Engineer: The target is a helix-turn-helix transcriptional regulator from Burkholderiales: MEKVLVTASEAAAMLSMGRSTFFRKVTQGDLPQPVKFGGVTRWRVDDIRAVGQASQPTMPSTHDAEADIAHGCTQP

The starting antibody Fv, numbered sequentially along each chain, is: VH: EVQLVQSGAEVKKPGSSVKVSCKASGGTFSKYVISWVRQAPGQGLEWMGVIYVLIDITDYAQKFQGRVTITADESTSTAYMELSSLRSEDTAVYYCARNITSGDTWGIDYWGQGTLVTVSS VL: NFMLTQPHSVSESPGKTVTISCTRSSGSIGSNSVQWYQQRPGSAPTTVIYRNSYRRSGVPDRFSGSIDSSSNSASLTISGLKTEDEADYYCQSSESGSTPLVFGGGTKLTVL

A model of the two together, with the target as the first chain:
């Protein structure tokens, strides 16, 4: 049976990235948001697959990075 | 400006637990990544664990696995660290700290003021 | 995992330049960013350098950071030393794909 939801570790593996990199990119808005229910955090498989199909650039272009902007710790 | 304000000092007996709070302001708390770092008297900095608030995922240092629990409450913009089965060696200043979340940098940009926890018989 | 080794203490006169080293025991110093934190006595640490060499907003330009792949180390250099620079300094790095922050043992800077 094909899964409809995956764990964070499974989602990261599907994208060939390390677990902490995956968490950071989700937090940054660069990767799909999880679904949460009953203290469980999961990702929809279709959302993860869609990352690989289209250069889904969009991010919220506003980049809710106001905390980073306000402090200047971010830049090259 | 981002601020992290921690709860006050605590004196605890061996075998008990402590729960330290860290109230955040000045940004979007749900996007914060919060580390907890402790410093025993006269000693260096020791990373205990982290919470990614947005996704409610934690990771703990192996040394503290099974004794530490890190949580966050988005409604109050507050993170918590609970350390159980306290021993005298757990006497330290406990810091909450916000991780840098931009680029590939993995470090800290804001520190709380620290909370002294003294464990004595 | 790896360790970051710093000298236990360094000292220098006001107006002079000091360099604090931070040597990585395994893996490349360049594989992950290095941060530097300043902790004055009785105070919380503050971030002064991130991403090897970038100064945090408000940090004087006499503070600089660098890495050297040949010695597998990072350095914090403070020129024009002032008595207010007297503090403990910690370097910190990480491993790719891994969550822990690894701190150096800290260096006490005394300004004579």

Analyst: Every structure and binding effect here is computed rather than measured.

Engineer: Which way does affinity move with the light-chain mutation L:Y54V?

Analyst: It is predicted to stay put. The CDR-L2 tyrosine rests against target Q75, while valine finds no lasting partner, so that contact seems dispensable. The starting design stays.

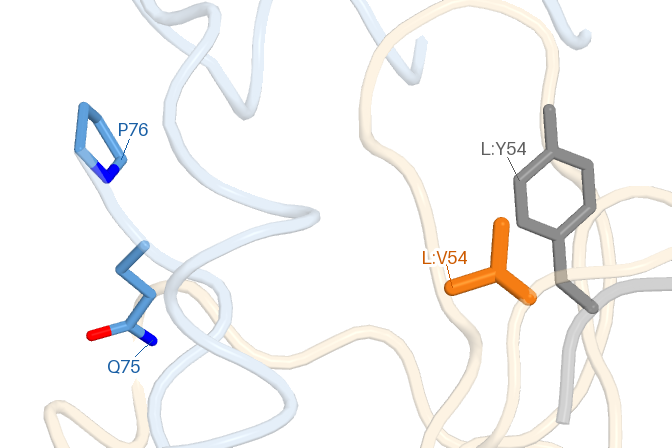
L:Y54V, with the old side chain gray, the new one orange, and target Q75 and P76 blue. Each close-up shows one of several predicted models, with close polar atoms joined by dashes; the text goes by what most predictions agree on, which may be fewer bonds.

Engineer: Would L:T99D help or hurt the interaction?

Analyst: Help, by prediction. In CDR-L3, threonine only grazes target S20, whereas aspartate forms a salt bridge with R19 on a target helix. The charge pairing probably explains the gain, and this becomes the best design so far.

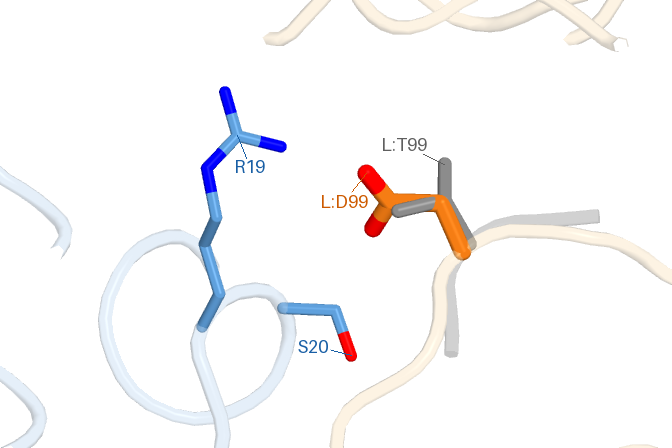
L:T99D with target R19 and S20.

Engineer: Would the heavy-chain variant H:Y52H be preferred over that design?

Analyst: No, the tyrosine version is expected to bind better. Both rings lie against target F23 from CDR-H2, but the smaller, more polar histidine may cover it less well.

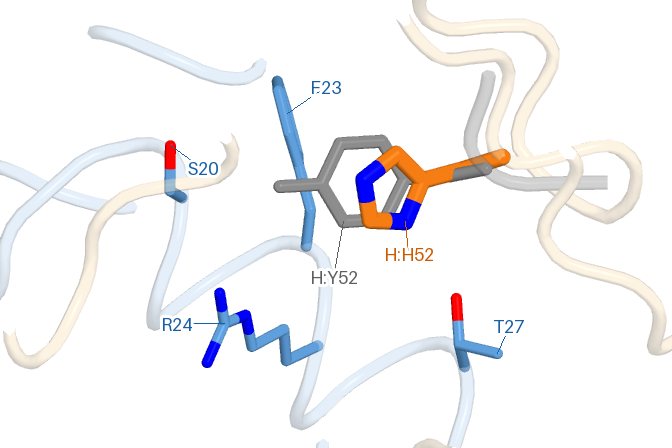
H:Y52H with target S20, F23, R24 and T27.

Engineer: Would the antibody bind better or worse after H:Y52M?

Analyst: Far worse, the prediction says. The variant cannot be placed reliably, so its contacts are unknown. A flexible hydrophobic chain may be a poor substitute for a flat ring against target F23.

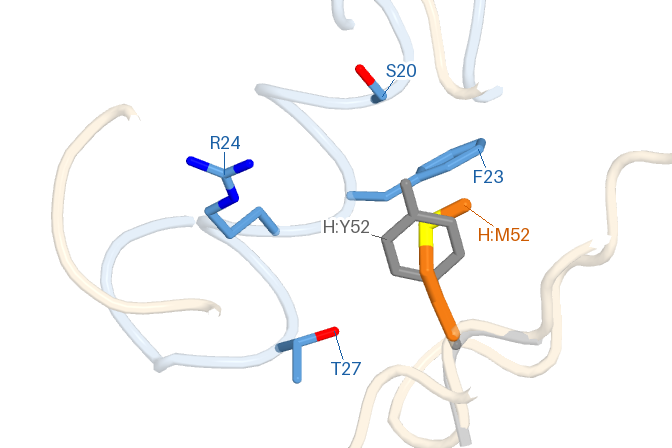
H:Y52M laid onto the earlier design's pose, with target S20, F23, R24 and T27.

Engineer: What verdict would you give H:Y52N?

Analyst: Unfavourable; predicted binding drops sharply. Again no dependable pose emerges. Small, polar asparagine presumably cannot replace tyrosine's contact with target F23, and H:Y52 stays.

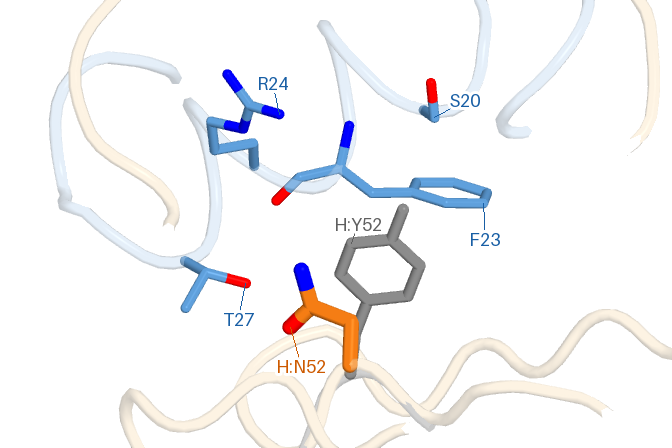
H:Y52N laid onto the earlier design's pose, with target S20, F23, R24 and T27.

Engineer: Does H:I55N favour or disfavour binding?

Analyst: It disfavours binding in the model. This CDR-H2 isoleucine nestles against target F23 and P34. Asparagine keeps P34 and hydrogen-bonds to target Q33, which apparently does not repay the lost hydrophobic contact with F23.

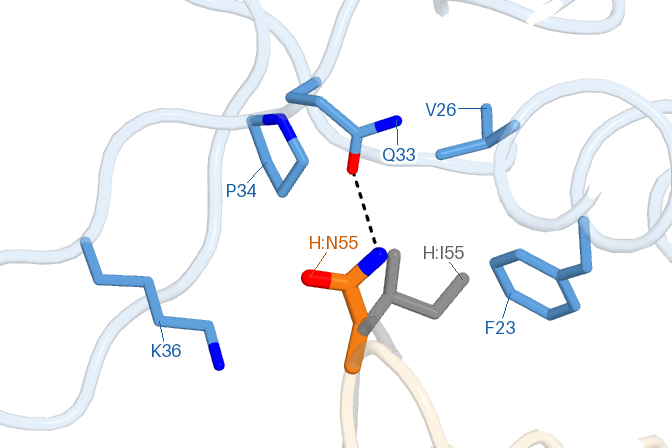
H:I55N with target F23, V26, Q33, P34 and K36.

Engineer: Where does affinity go with H:I55S?

Analyst: Downward, as computed. Serine meets target W43 instead of F23 and P34, and probably offers too little nonpolar surface for this patch. Isoleucine stays.

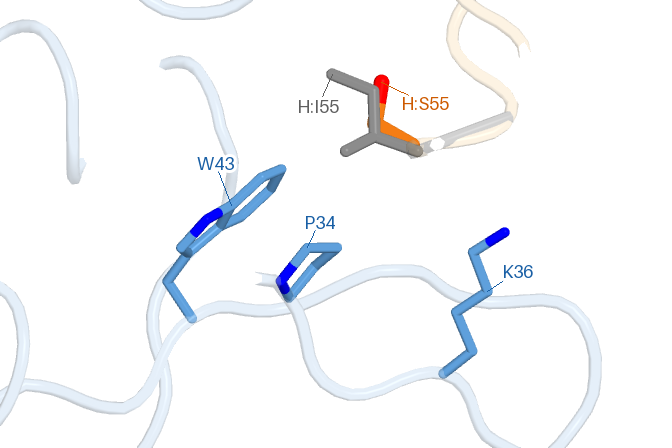
H:I55S with target P34, K36 and W43, the old binder laid onto the new pose.

Engineer: Does L:G97H help or hurt?

Analyst: Neither, really, in the prediction. The CDR-L3 glycine skims target G18 through T21, and histidine skims only S20 and T21. Elsewhere, H:I55 gains a backbone hydrogen bond to target T41 and H:W106 meets target S20, without net benefit. The mutation is not kept.

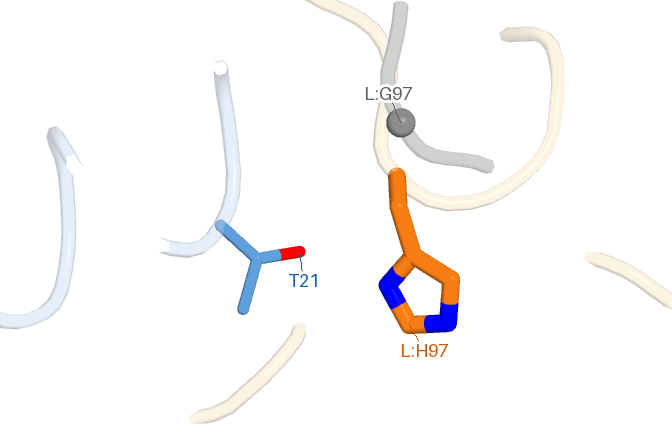
L:G97H with target T21, the old binder laid onto the new pose.

Engineer: Would H:T101V be preferred over the best design so far?

Analyst: Yes, it is predicted to bind better, and it carries forward. In CDR-H3, threonine leans on target R24, while valine makes a backbone hydrogen bond to target Q28. L:S98 and L:D99 gain backbone hydrogen bonds to target R24 and S20 respectively, and H:T105 loses its own to R24. Valine's side chain cannot hydrogen-bond, so the benefit may come from how the loops settle.

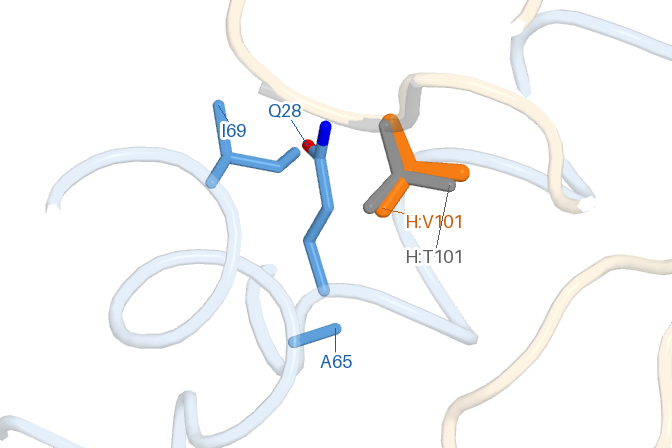
H:T101V with target Q28, A65 and I69, the old binder laid onto the new pose.

Engineer: Is binding better or worse after H:K31S?

Analyst: Worse, according to the model, so lysine stays. From CDR-H1 it lightly touches target T27, T62 and D64, while serine reaches only T27. H:I55 gains contact with target W43 and H:G103 a backbone hydrogen bond to target Q28, but L:D99 loses its bond to target S20. Lost charge attraction may matter, since the lysine forms a salt bridge with D64 in the starting design.

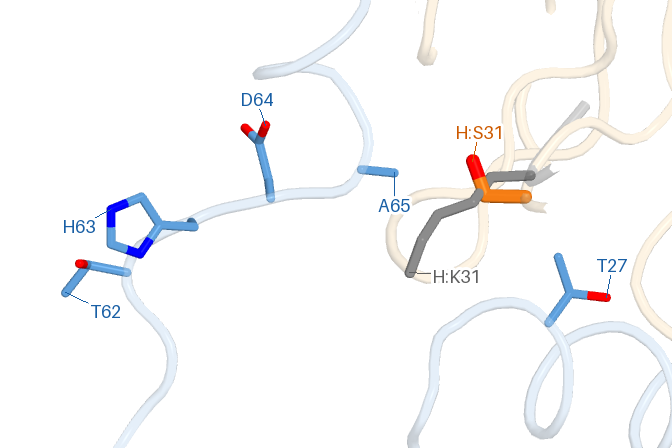
H:K31S with target T27, T62, H63, D64 and A65.

Engineer: What is your verdict on L:G97R?

Analyst: Strongly unfavourable for predicted binding. By this step, glycine has a backbone hydrogen bond to target S20; arginine merely brushes target G18. The pose shifts, and H:I100 replaces L:S98 in backbone bonding to target R24. Histidine is tolerated in the earlier design, so arginine's length or charge may be the trouble. Glycine stays.

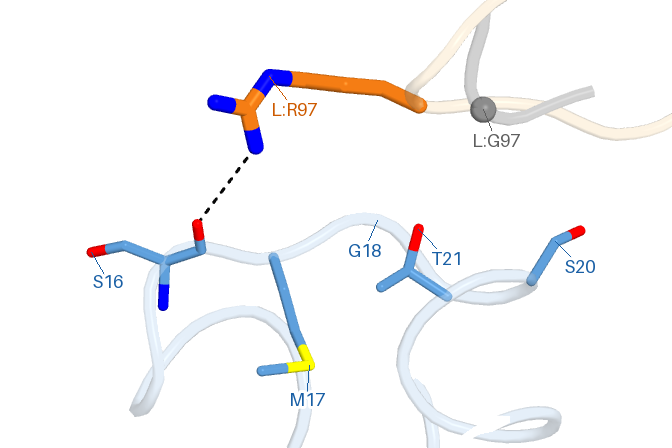
L:G97R with target S16, M17, G18, S20 and T21.

Engineer: Comment on whether H:Y52V favours or disfavours binding.

Analyst: It is predicted to disfavour it heavily and is not kept. Tyrosine now lies against target F23 and R24, while the valine variant has no trustworthy pose. Short, branched valine probably cannot span that surface.

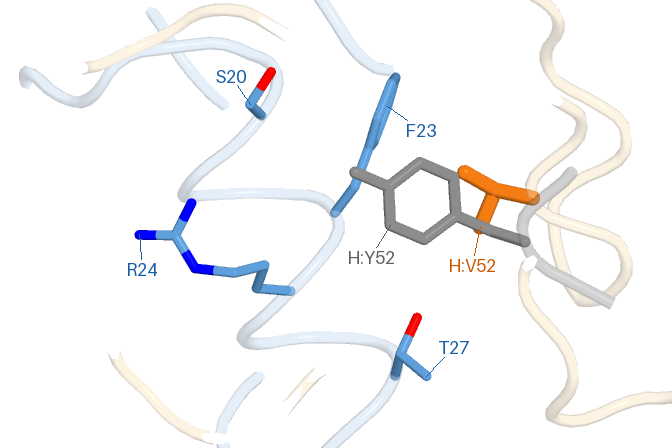
H:Y52V with target S20, F23, R24 and T27.

Engineer: Which direction does affinity take with L:R56S?

Analyst: Computed affinity stays about level, so arginine remains in CDR-L2. Its hydrogen bond to the backbone of target G72 fades to a glancing contact with serine. Meanwhile H:R98 bonds to the backbone of target D68 and H:Y110 meets target H71, perhaps compensating.

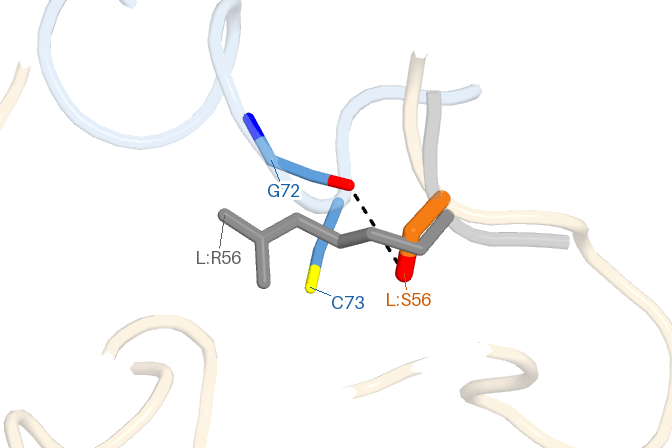
L:R56S with target G72 and C73.

Engineer: Would L:Y54I help or hurt?

Analyst: Neither, by prediction. At this step neither tyrosine nor isoleucine holds a lasting target contact, which fits the neutral valine result. Tyrosine stays.

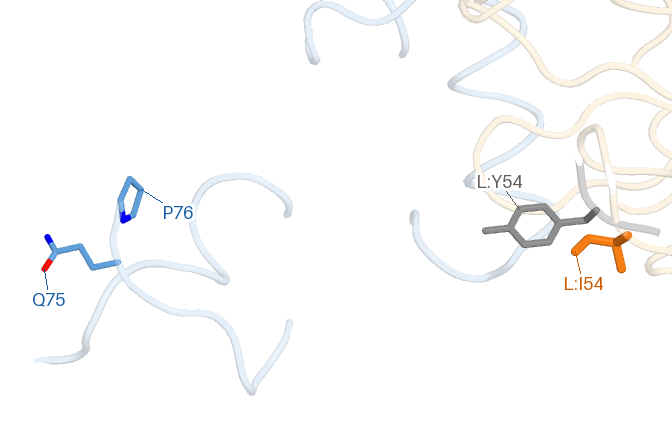
L:Y54I with target Q75 and P76.

Engineer: Is H:S102K preferable to the best design so far?

Analyst: No, they are expected to bind similarly, so serine stays in CDR-H3. It grazes target Q28, while lysine lies against target E66. Despite their opposite charges, no salt bridge appears, which may explain the flat result.

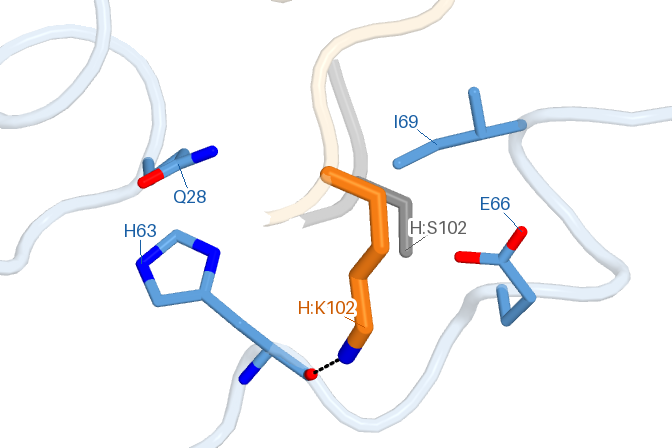
H:S102K with target Q28, H63, E66 and I69.

Engineer: Would the antibody bind better or worse with H:I57E?

Analyst: Far better, the model says, and it carries forward. Glutamate keeps this CDR-H2 position's contact with target F23 and adds a salt bridge to target R19, plausibly suiting the ring with its methylenes and the arginine with its carboxylate.

The pose also shifts, which may contribute. H:Y52 gains a hydrogen bond to target R24, H:L54 moves from target T27 to P34, and H:I55 from target P34 to W43, while L:G97 loses its bond to target S20.

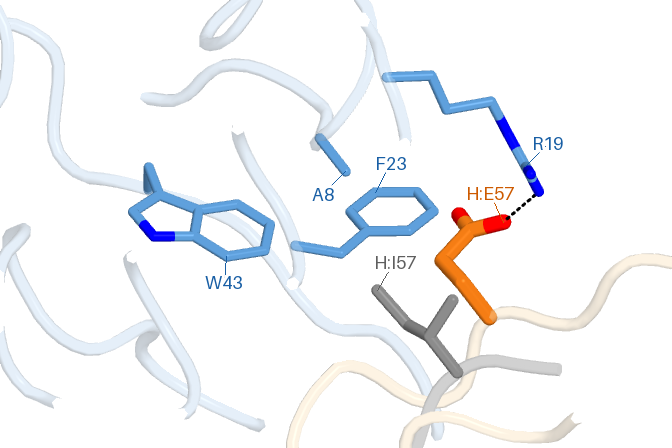
H:I57E with target A8, R19, F23 and W43.

Engineer: What verdict does H:I55D get?

Analyst: Unfavourable; predicted binding falls steeply. Isoleucine fits against target F23, V26 and W43, whereas aspartate meets target F23 and T41. The pose shifts, breaking the H:Y52 hydrogen bond to target R24 and the backbone bonds from H:L54 to target K36 and H:T58 to target R19. Burying a charge in this hydrophobic patch is probably costly, and isoleucine stays.

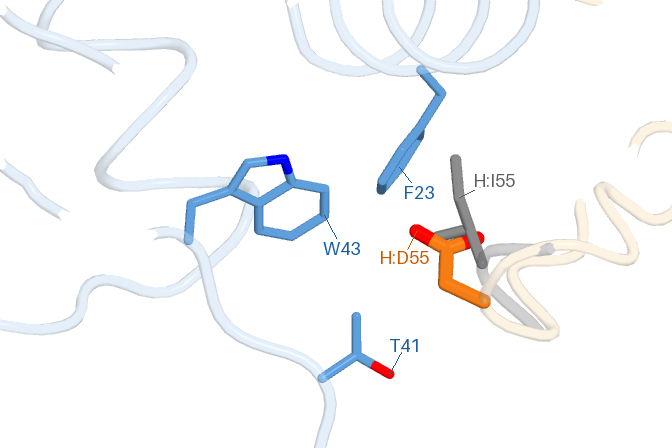
H:I55D with target F23, T41 and W43, the old binder laid onto the new pose.

Engineer: Which design is best overall?

Analyst: The one carrying L:T99D, H:T101V and H:I57E, predicted to bind far better than the start: VH: EVQLVQSGAEVKKPGSSVKVSCKASGGTFSKYVISWVRQAPGQGLEWMGVIYVLIDETDYAQKFQGRVTITADESTSTAYMELSSLRSEDTAVYYCARNIVSGDTWGIDYWGQGTLVTVSS VL: NFMLTQPHSVSESPGKTVTISCTRSSGSIGSNSVQWYQQRPGSAPTTVIYRNSYRRSGVPDRFSGSIDSSSNSASLTISGLKTEDEADYYCQSSESGSDPLVFGGGTKLTVL

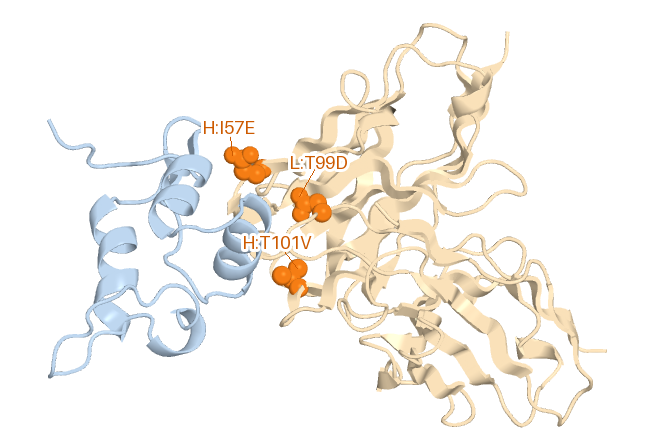
The whole final complex, target pale blue and binder pale orange, with side chains that differ from the start as orange spheres.

Engineer: What does this target want from a binder?

Analyst: The predictions favour a hydrophobic centre with acidic residues around it. CDR-H2 supplies the centre: aromatic H:Y52 against target F23 and R24, and nonpolar H:I55 against target F23, V26 and W43. Nearby, H:E57 pairs with target R19, while L:D99 ends up pairing with target R24 and hydrogen-bonding to S20. Valine is preferred to threonine at H:101, beside target R24 and Q28. H:L54, H:T58, H:E74, H:W106 and L:S98 also make contacts, though no step tests them.

The mutations at L:54, L:56 and H:102 make little predicted difference. The predictions argue against replacing H:Y52, especially with a nonaromatic residue, and against polar or acidic side chains at H:55, serine in place of H:K31, and arginine at L:97.